Researcher: The target is the YcgL domain-containing protein swp_2294.

Target sequence: MICAVYKSLRKADSYLFVEKRNEFERVPEALMAMFGEPQLVMMLPIDKRDHLGFADIKKVKAELKDKGFYLQLPPPVVNLLEQHKKDIGFNPE

Starting minibinder: SEIEEIKRQIEYVKEFIIMLIIMLAEKGLSDEDIERLINEIGRLYRRLKILYIALYYAKAREQQ

Modeller: All structures and binding effects here are computed predictions, not experimental measurements.

Researcher: Binder Met23, in helix 1, rests against target Met42, Leu44 and Pro45. Is M23V predicted to hold the target more firmly than the starting design does?

Modeller: Yes, more firmly, so it becomes the incumbent. Val23 touches only target Met42, while binder Phe16 shifts from target Phe54 to Phe17. A compact side chain may let the helix settle better, though the contacts alone don't explain the gain.

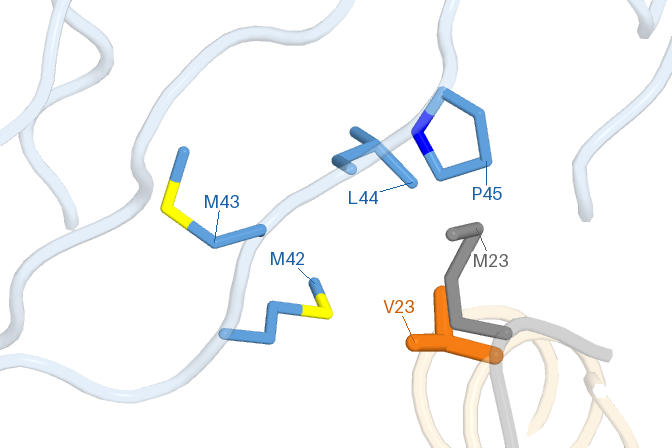
M23V beside target Met42, Leu44 and Pro45, with the old side chain in gray, the new one in orange and target residues in blue. Dashes in these pictures mark polar contacts in a single prediction; the text goes by what most predictions agree on, which may be fewer bonds.

Researcher: Binder Tyr57, in helix 2, lies against target Asp87. Relative to the incumbent, is the Y57E mutant a tighter or a looser binder in the model?

Modeller: Neither; predicted affinity is about the same, and the incumbent stays. Glu57 finds no lasting partner on the target, which suggests that the tyrosine's contact contributes little.

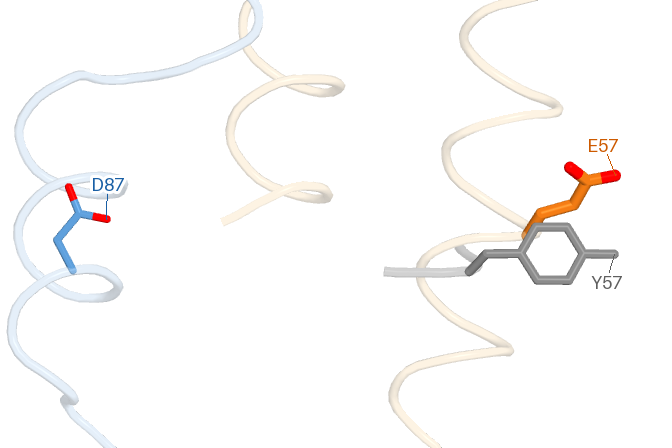
Y57E with target Asp87.

Researcher: Binder Phe16, in helix 1, sits against target Tyr15, Phe17 and Met42. Would F16W be a step backward?

Modeller: No, a predicted step forward, and it joins Val23 in the incumbent. Trp16 keeps target Tyr15 and Phe17 and trades Met42 for Val5 and Phe54. Its larger ring system probably fills this aromatic hollow better, reaching both phenylalanines at once.

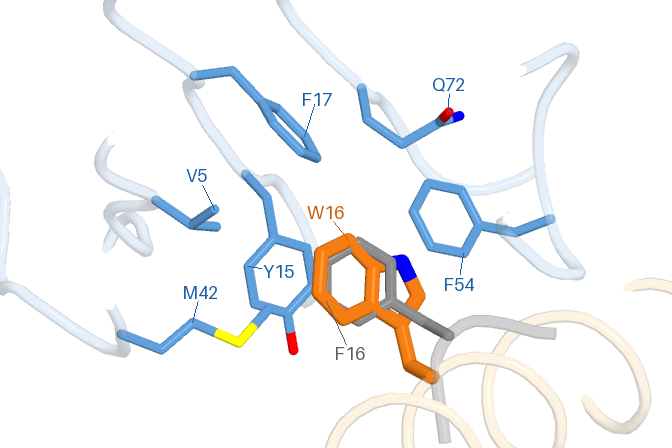
F16W among target Val5, Tyr15, Phe17, Met42, Phe54 and Gln72.

Researcher: Binder Arg43, in helix 2, forms a salt bridge with target Asp13 and a hydrogen bond with Tyr15, close to the like charge of Lys7. Suppose I say R43K would impair recognition. True?

Modeller: True, predicted recognition is severely impaired, so Arg43 stays. Lys43 holds no steady contact with the target. Positive charge alone seems insufficient: arginine's broad guanidinium group can engage two partners in a way that lysine's single amino group may not.

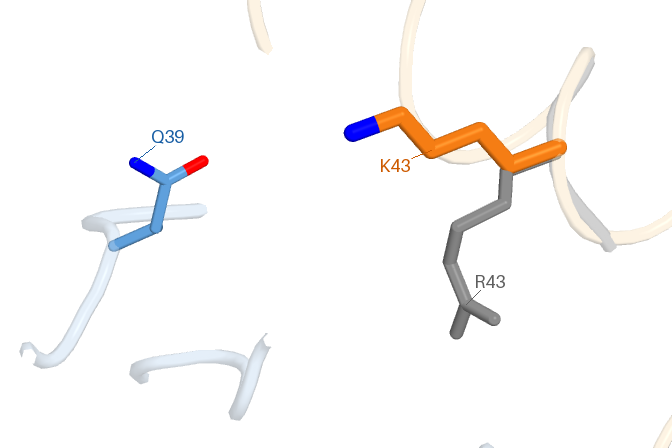
R43K near target Gln39, with the old binder laid onto the new pose.

Researcher: Binder Met19, in helix 1, nestles against target Met42, Leu52 and Phe54. I'm curious whether M19Y leaves the target bound more firmly than the incumbent does.

Modeller: No, much less firmly in the prediction, and it is dropped. Tyr19 keeps target Met42 and Leu52 and reaches Leu44 and Arg49, but loses Phe54. Binder Trp16 also parts from target Val5. A rigid ring with a polar tip probably fits this greasy site poorly and disturbs its neighbour.

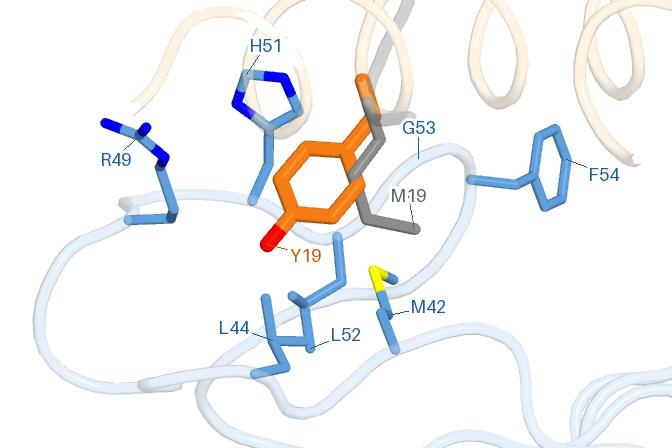
M19Y among target Met42, Leu44, Arg49, Leu52 and Phe54.

Researcher: Binder Glu5, early in helix 1, touches target Val77. Is the E5D mutant expected to be tighter or looser than the incumbent?

Modeller: Neither; computed affinity roughly matches, so nothing changes. The shorter Asp5 only grazes target Pro76 and Val77, and this contact at the rim seems to matter little.

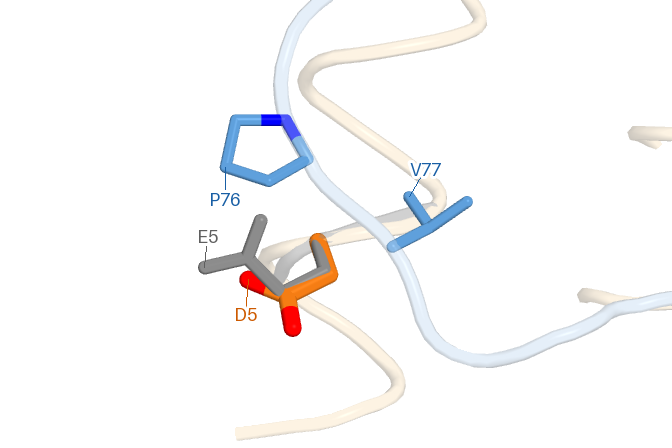
E5D near target Pro76 and Val77, with the old binder laid onto the new pose.

Researcher: Binder Glu40, in helix 2, pairs with the charge of target Lys7, hydrogen-bonds to Tyr15 and leans on Val41. Would E40K set the binder back?

Modeller: Yes, predicted binding worsens greatly, and Glu40 stays. The mutant can't be placed on the target with confidence, so its contacts are unknown. Presumably the charge reversal replaces attraction to target Lys7 with repulsion, and removes the hydrogen-bond acceptor for Tyr15.

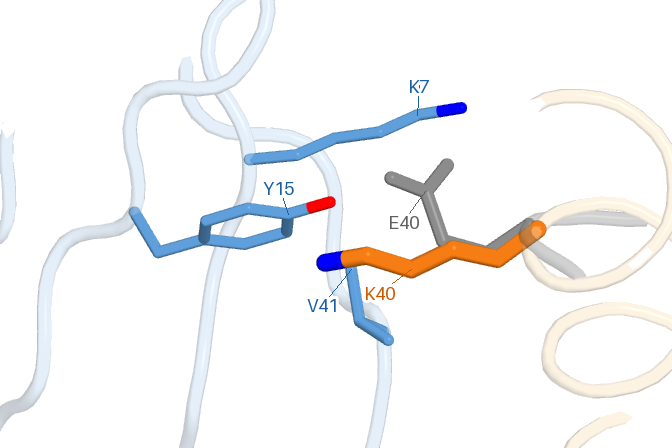
E40K by target Lys7, Tyr15 and Val41, with the mutant laid onto the earlier design's pose.

Researcher: Binder Arg47, in helix 2, makes a salt bridge to target Asp13. My claim is that R47K would impair recognition. True?

Modeller: Not true; modelled recognition stays steady, and the incumbent stands. Lys47 lies against target Asp13 and preserves the salt bridge. Unlike binder position 43, this one apparently does as well with either positive side chain.

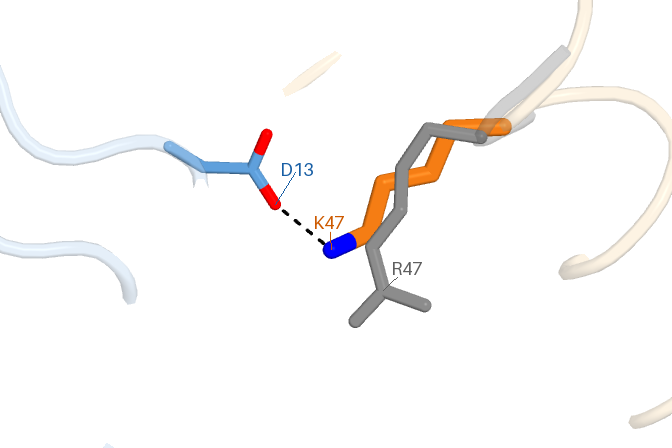
R47K with target Asp13.

Researcher: Binder Ile18, in helix 1, has no persistent contact with the target. Does I18S give a firmer predicted hold than the incumbent has?

Modeller: No, about as firm, and it isn't kept. Ser18 likewise stays clear of the target, which probably explains why swapping a hydrophobic side chain for a small polar one has so little effect.

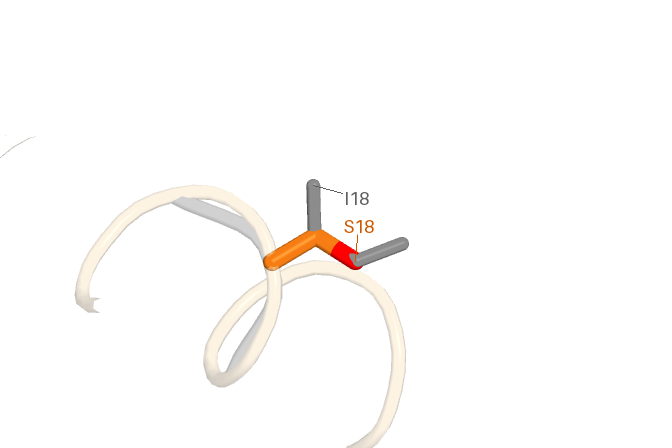
I18S, with the old binder laid onto the new pose and no target residue close enough to draw.

Researcher: Binder Arg8, in helix 1, lies against target Pro75. Compared with the incumbent, is R8A tighter or looser?

Modeller: Neither; predicted affinity is much the same, so Arg8 remains. Ala8 still meets target Pro75, and binder Glu5 picks up a hydrogen bond to the backbone of target Val78. Arginine's length and charge look dispensable here.

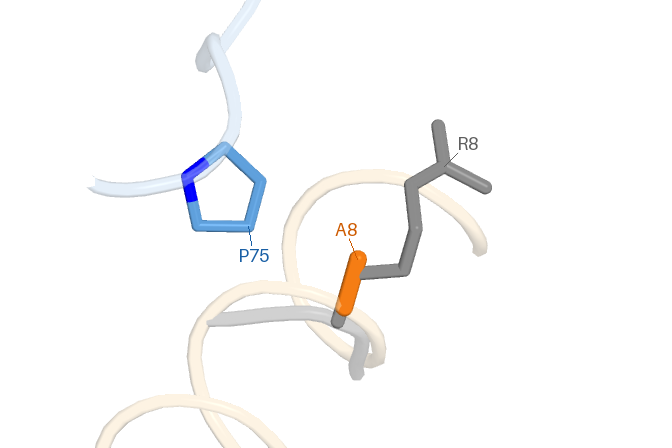
R8A with target Pro75.

Researcher: Back to binder Arg43, which links target Asp13 and Tyr15 beside Lys7. Would R43M be a step backward?

Modeller: Yes, binding worsens in the model, and Arg43 is retained. Met43 merely brushes target Lys7. It removes the like-charge clash, but also the salt bridge and hydrogen bond, which are apparently worth more.

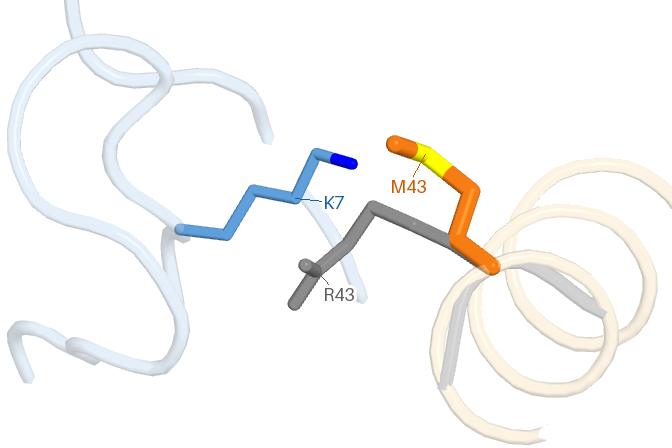
R43M near target Lys7, with the old binder laid onto the new pose.

Researcher: Binder Met19 still contacts target Met42, Leu52 and Phe54. Is it true that M19L would impair recognition?

Modeller: Not true; predicted recognition improves, and Leu19 joins Trp16 and Val23 in the incumbent. It keeps methionine's partners and adds target Leu44 and Arg49, although binder Glu26 loses its salt bridge to that arginine. Tyrosine reaches the same new partners but gives up target Phe54, so the advantage likely lies in a branched, nonpolar shape that spans the site without crowding it.

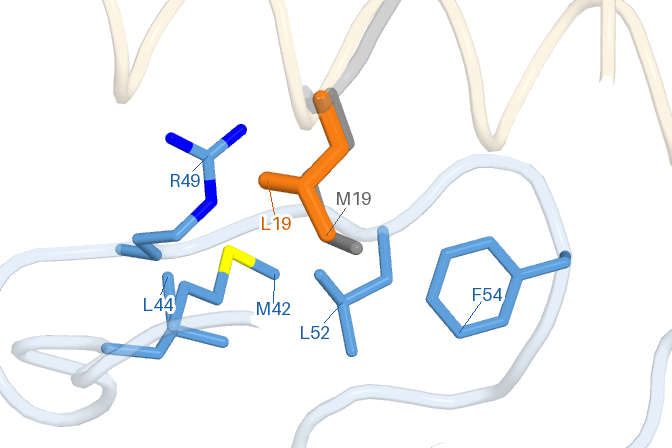
M19L among target Met42, Leu44, Arg49, Leu52 and Phe54.

Researcher: The binder's own Leu44, in helix 2, just skims target Asp13 and Tyr15. I'd like to know whether L44E leaves the target more firmly bound.

Modeller: No, far less firmly by prediction, so it is discarded. Glu44 gains a hydrogen bond to target Tyr15, but binder Glu40 loses both its bond and its packing with that ring, and binder Leu37 leaves target Met42. The new carboxylate may compete with Glu40, one turn away, and a few added contacts elsewhere don't compensate.

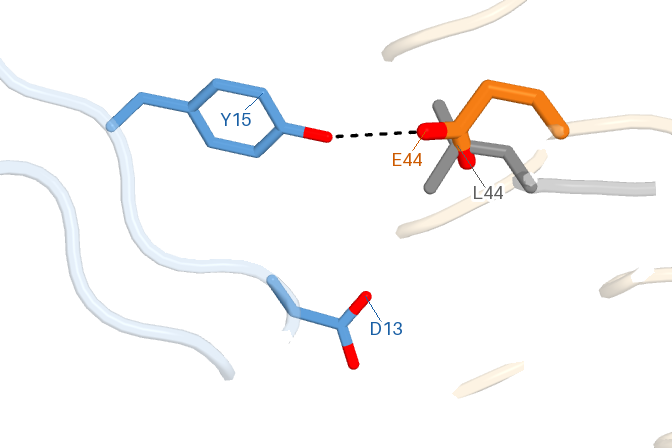
L44E with target Asp13 and Tyr15.

Researcher: In the incumbent, binder Glu5 only brushes target Pro76, Val77 and Val78. Is the E5A mutant predicted to be tighter or looser?

Modeller: Neither, and the incumbent is unchanged. Ala5 rests on target Val77. With aspartate and alanine both tolerated, this position seems to need neither a long side chain nor a charge.

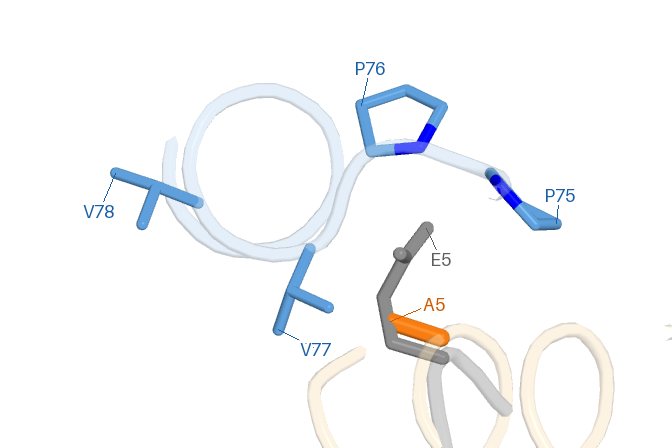
E5A beside target Pro75, Pro76, Val77 and Val78.

Researcher: Consider binder Arg43 again, bonded to target Asp13 and Tyr15. Would R43W lose ground?

Modeller: Yes, computed binding worsens, and arginine stays. Trp43 makes only glancing contact with target Lys7. Like lysine and methionine, it fails to reproduce arginine's two polar links, and aromatic bulk appears to be no substitute.

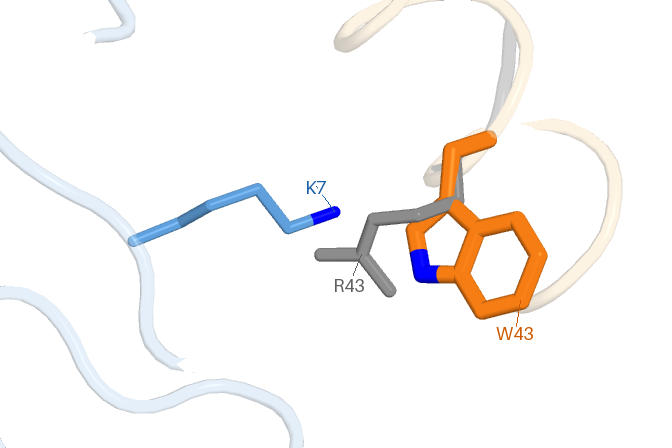
R43W near target Lys7, with the old binder laid onto the new pose.

Researcher: Binder Ile22, in helix 1, is in faint contact with target Arg49. Say I22L would impair recognition. True?

Modeller: Not true; predicted recognition holds steady, and Ile22 is kept. Leu22 touches target Arg49 just as lightly, so the different branching probably has little to act on.

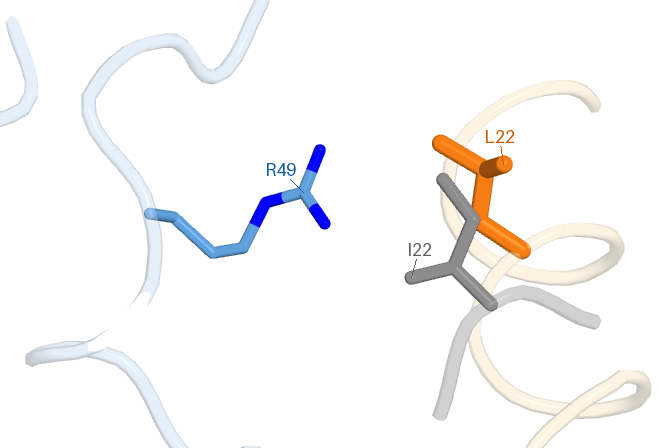
I22L with target Arg49.

Researcher: Binder Leu20, in helix 1, presses on target Met42. Does L20V hold the target more firmly than the incumbent does?

Modeller: No, less firmly in the model, so Leu20 stays. Val20 still touches target Met42, and binder Arg47 gains packing against target Asp13, so the contacts don't account for the loss. The shorter valine may cover the methionine less snugly, and it is also less suited to a helix.

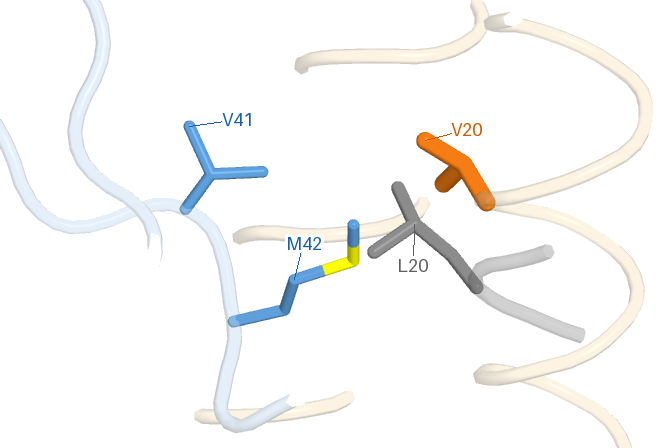
L20V beside target Val41 and Met42.

Researcher: At that same binder Leu20, against target Met42, is L20Y a tighter or a looser binder than the incumbent?

Modeller: Much looser, as predicted affinity goes, and it is rejected. Tyr20 touches target Val41 as well as Met42, and binder Glu26 regains its salt bridge to target Arg49. However, binder Glu40 loses its hydrogen bond and packing with target Tyr15, perhaps displaced by the ring. With valine also worse, leucine looks to be the size that fits.

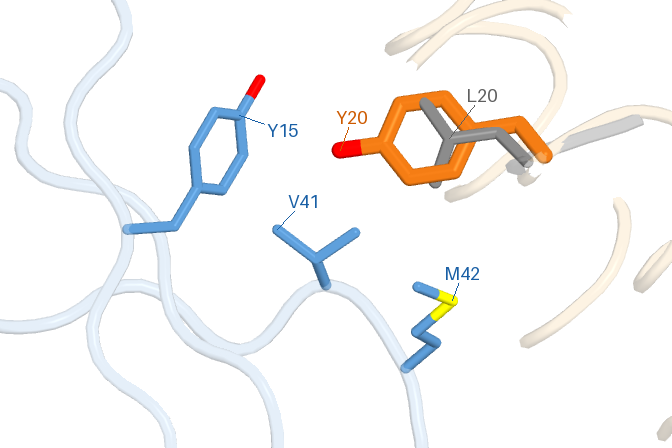
L20Y with target Tyr15, Val41 and Met42.

Researcher: Which design comes out best overall?

Modeller: The one carrying F16W, M19L and M23V. It is predicted to bind far better than the start, with a confidently modelled interface.

Its sequence: SEIEEIKRQIEYVKEWIILLIIVLAEKGLSDEDIERLINEIGRLYRRLKILYIALYYAKAREQQ

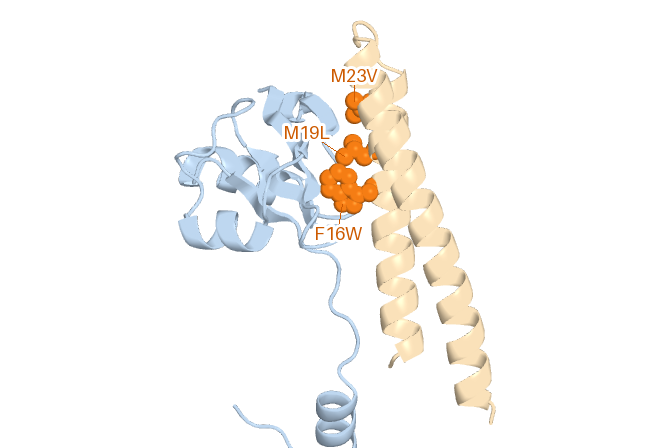
The whole final complex, with the target in pale blue, the binder in pale orange and the side chains that differ from the start as orange spheres.

Researcher: So what does this target want from a binder?

Modeller: The predictions favor closely fitted hydrophobic side chains on helix 1. That means a large aromatic, binder Trp16, against target Val5, Tyr15, Phe17 and Phe54, and binder Leu19 between target Met42, Leu44, Leu52 and Phe54. Binder Leu20 and the compact Val23 help cover target Met42. Binder Tyr12 and Gln9 also meet the target's loops at Asp13 and Pro75, though no mutation tests them.

On helix 2, they favor specific polar partners: binder Glu40 for target Lys7 and Tyr15, and binder Arg43 for target Asp13 and Tyr15. Either arginine or lysine serves at binder position 47, while positions 5, 8, 18, 22 and 57 tolerate the changes tried.

They argue against tyrosine at binder positions 19 or 20, shrinking Leu20, replacing Arg43, reversing the charge of Glu40, or putting a second acid next to it at position 44. Extra contacts bring no predicted benefit when they come at the cost of binder Glu40's hold on target Tyr15.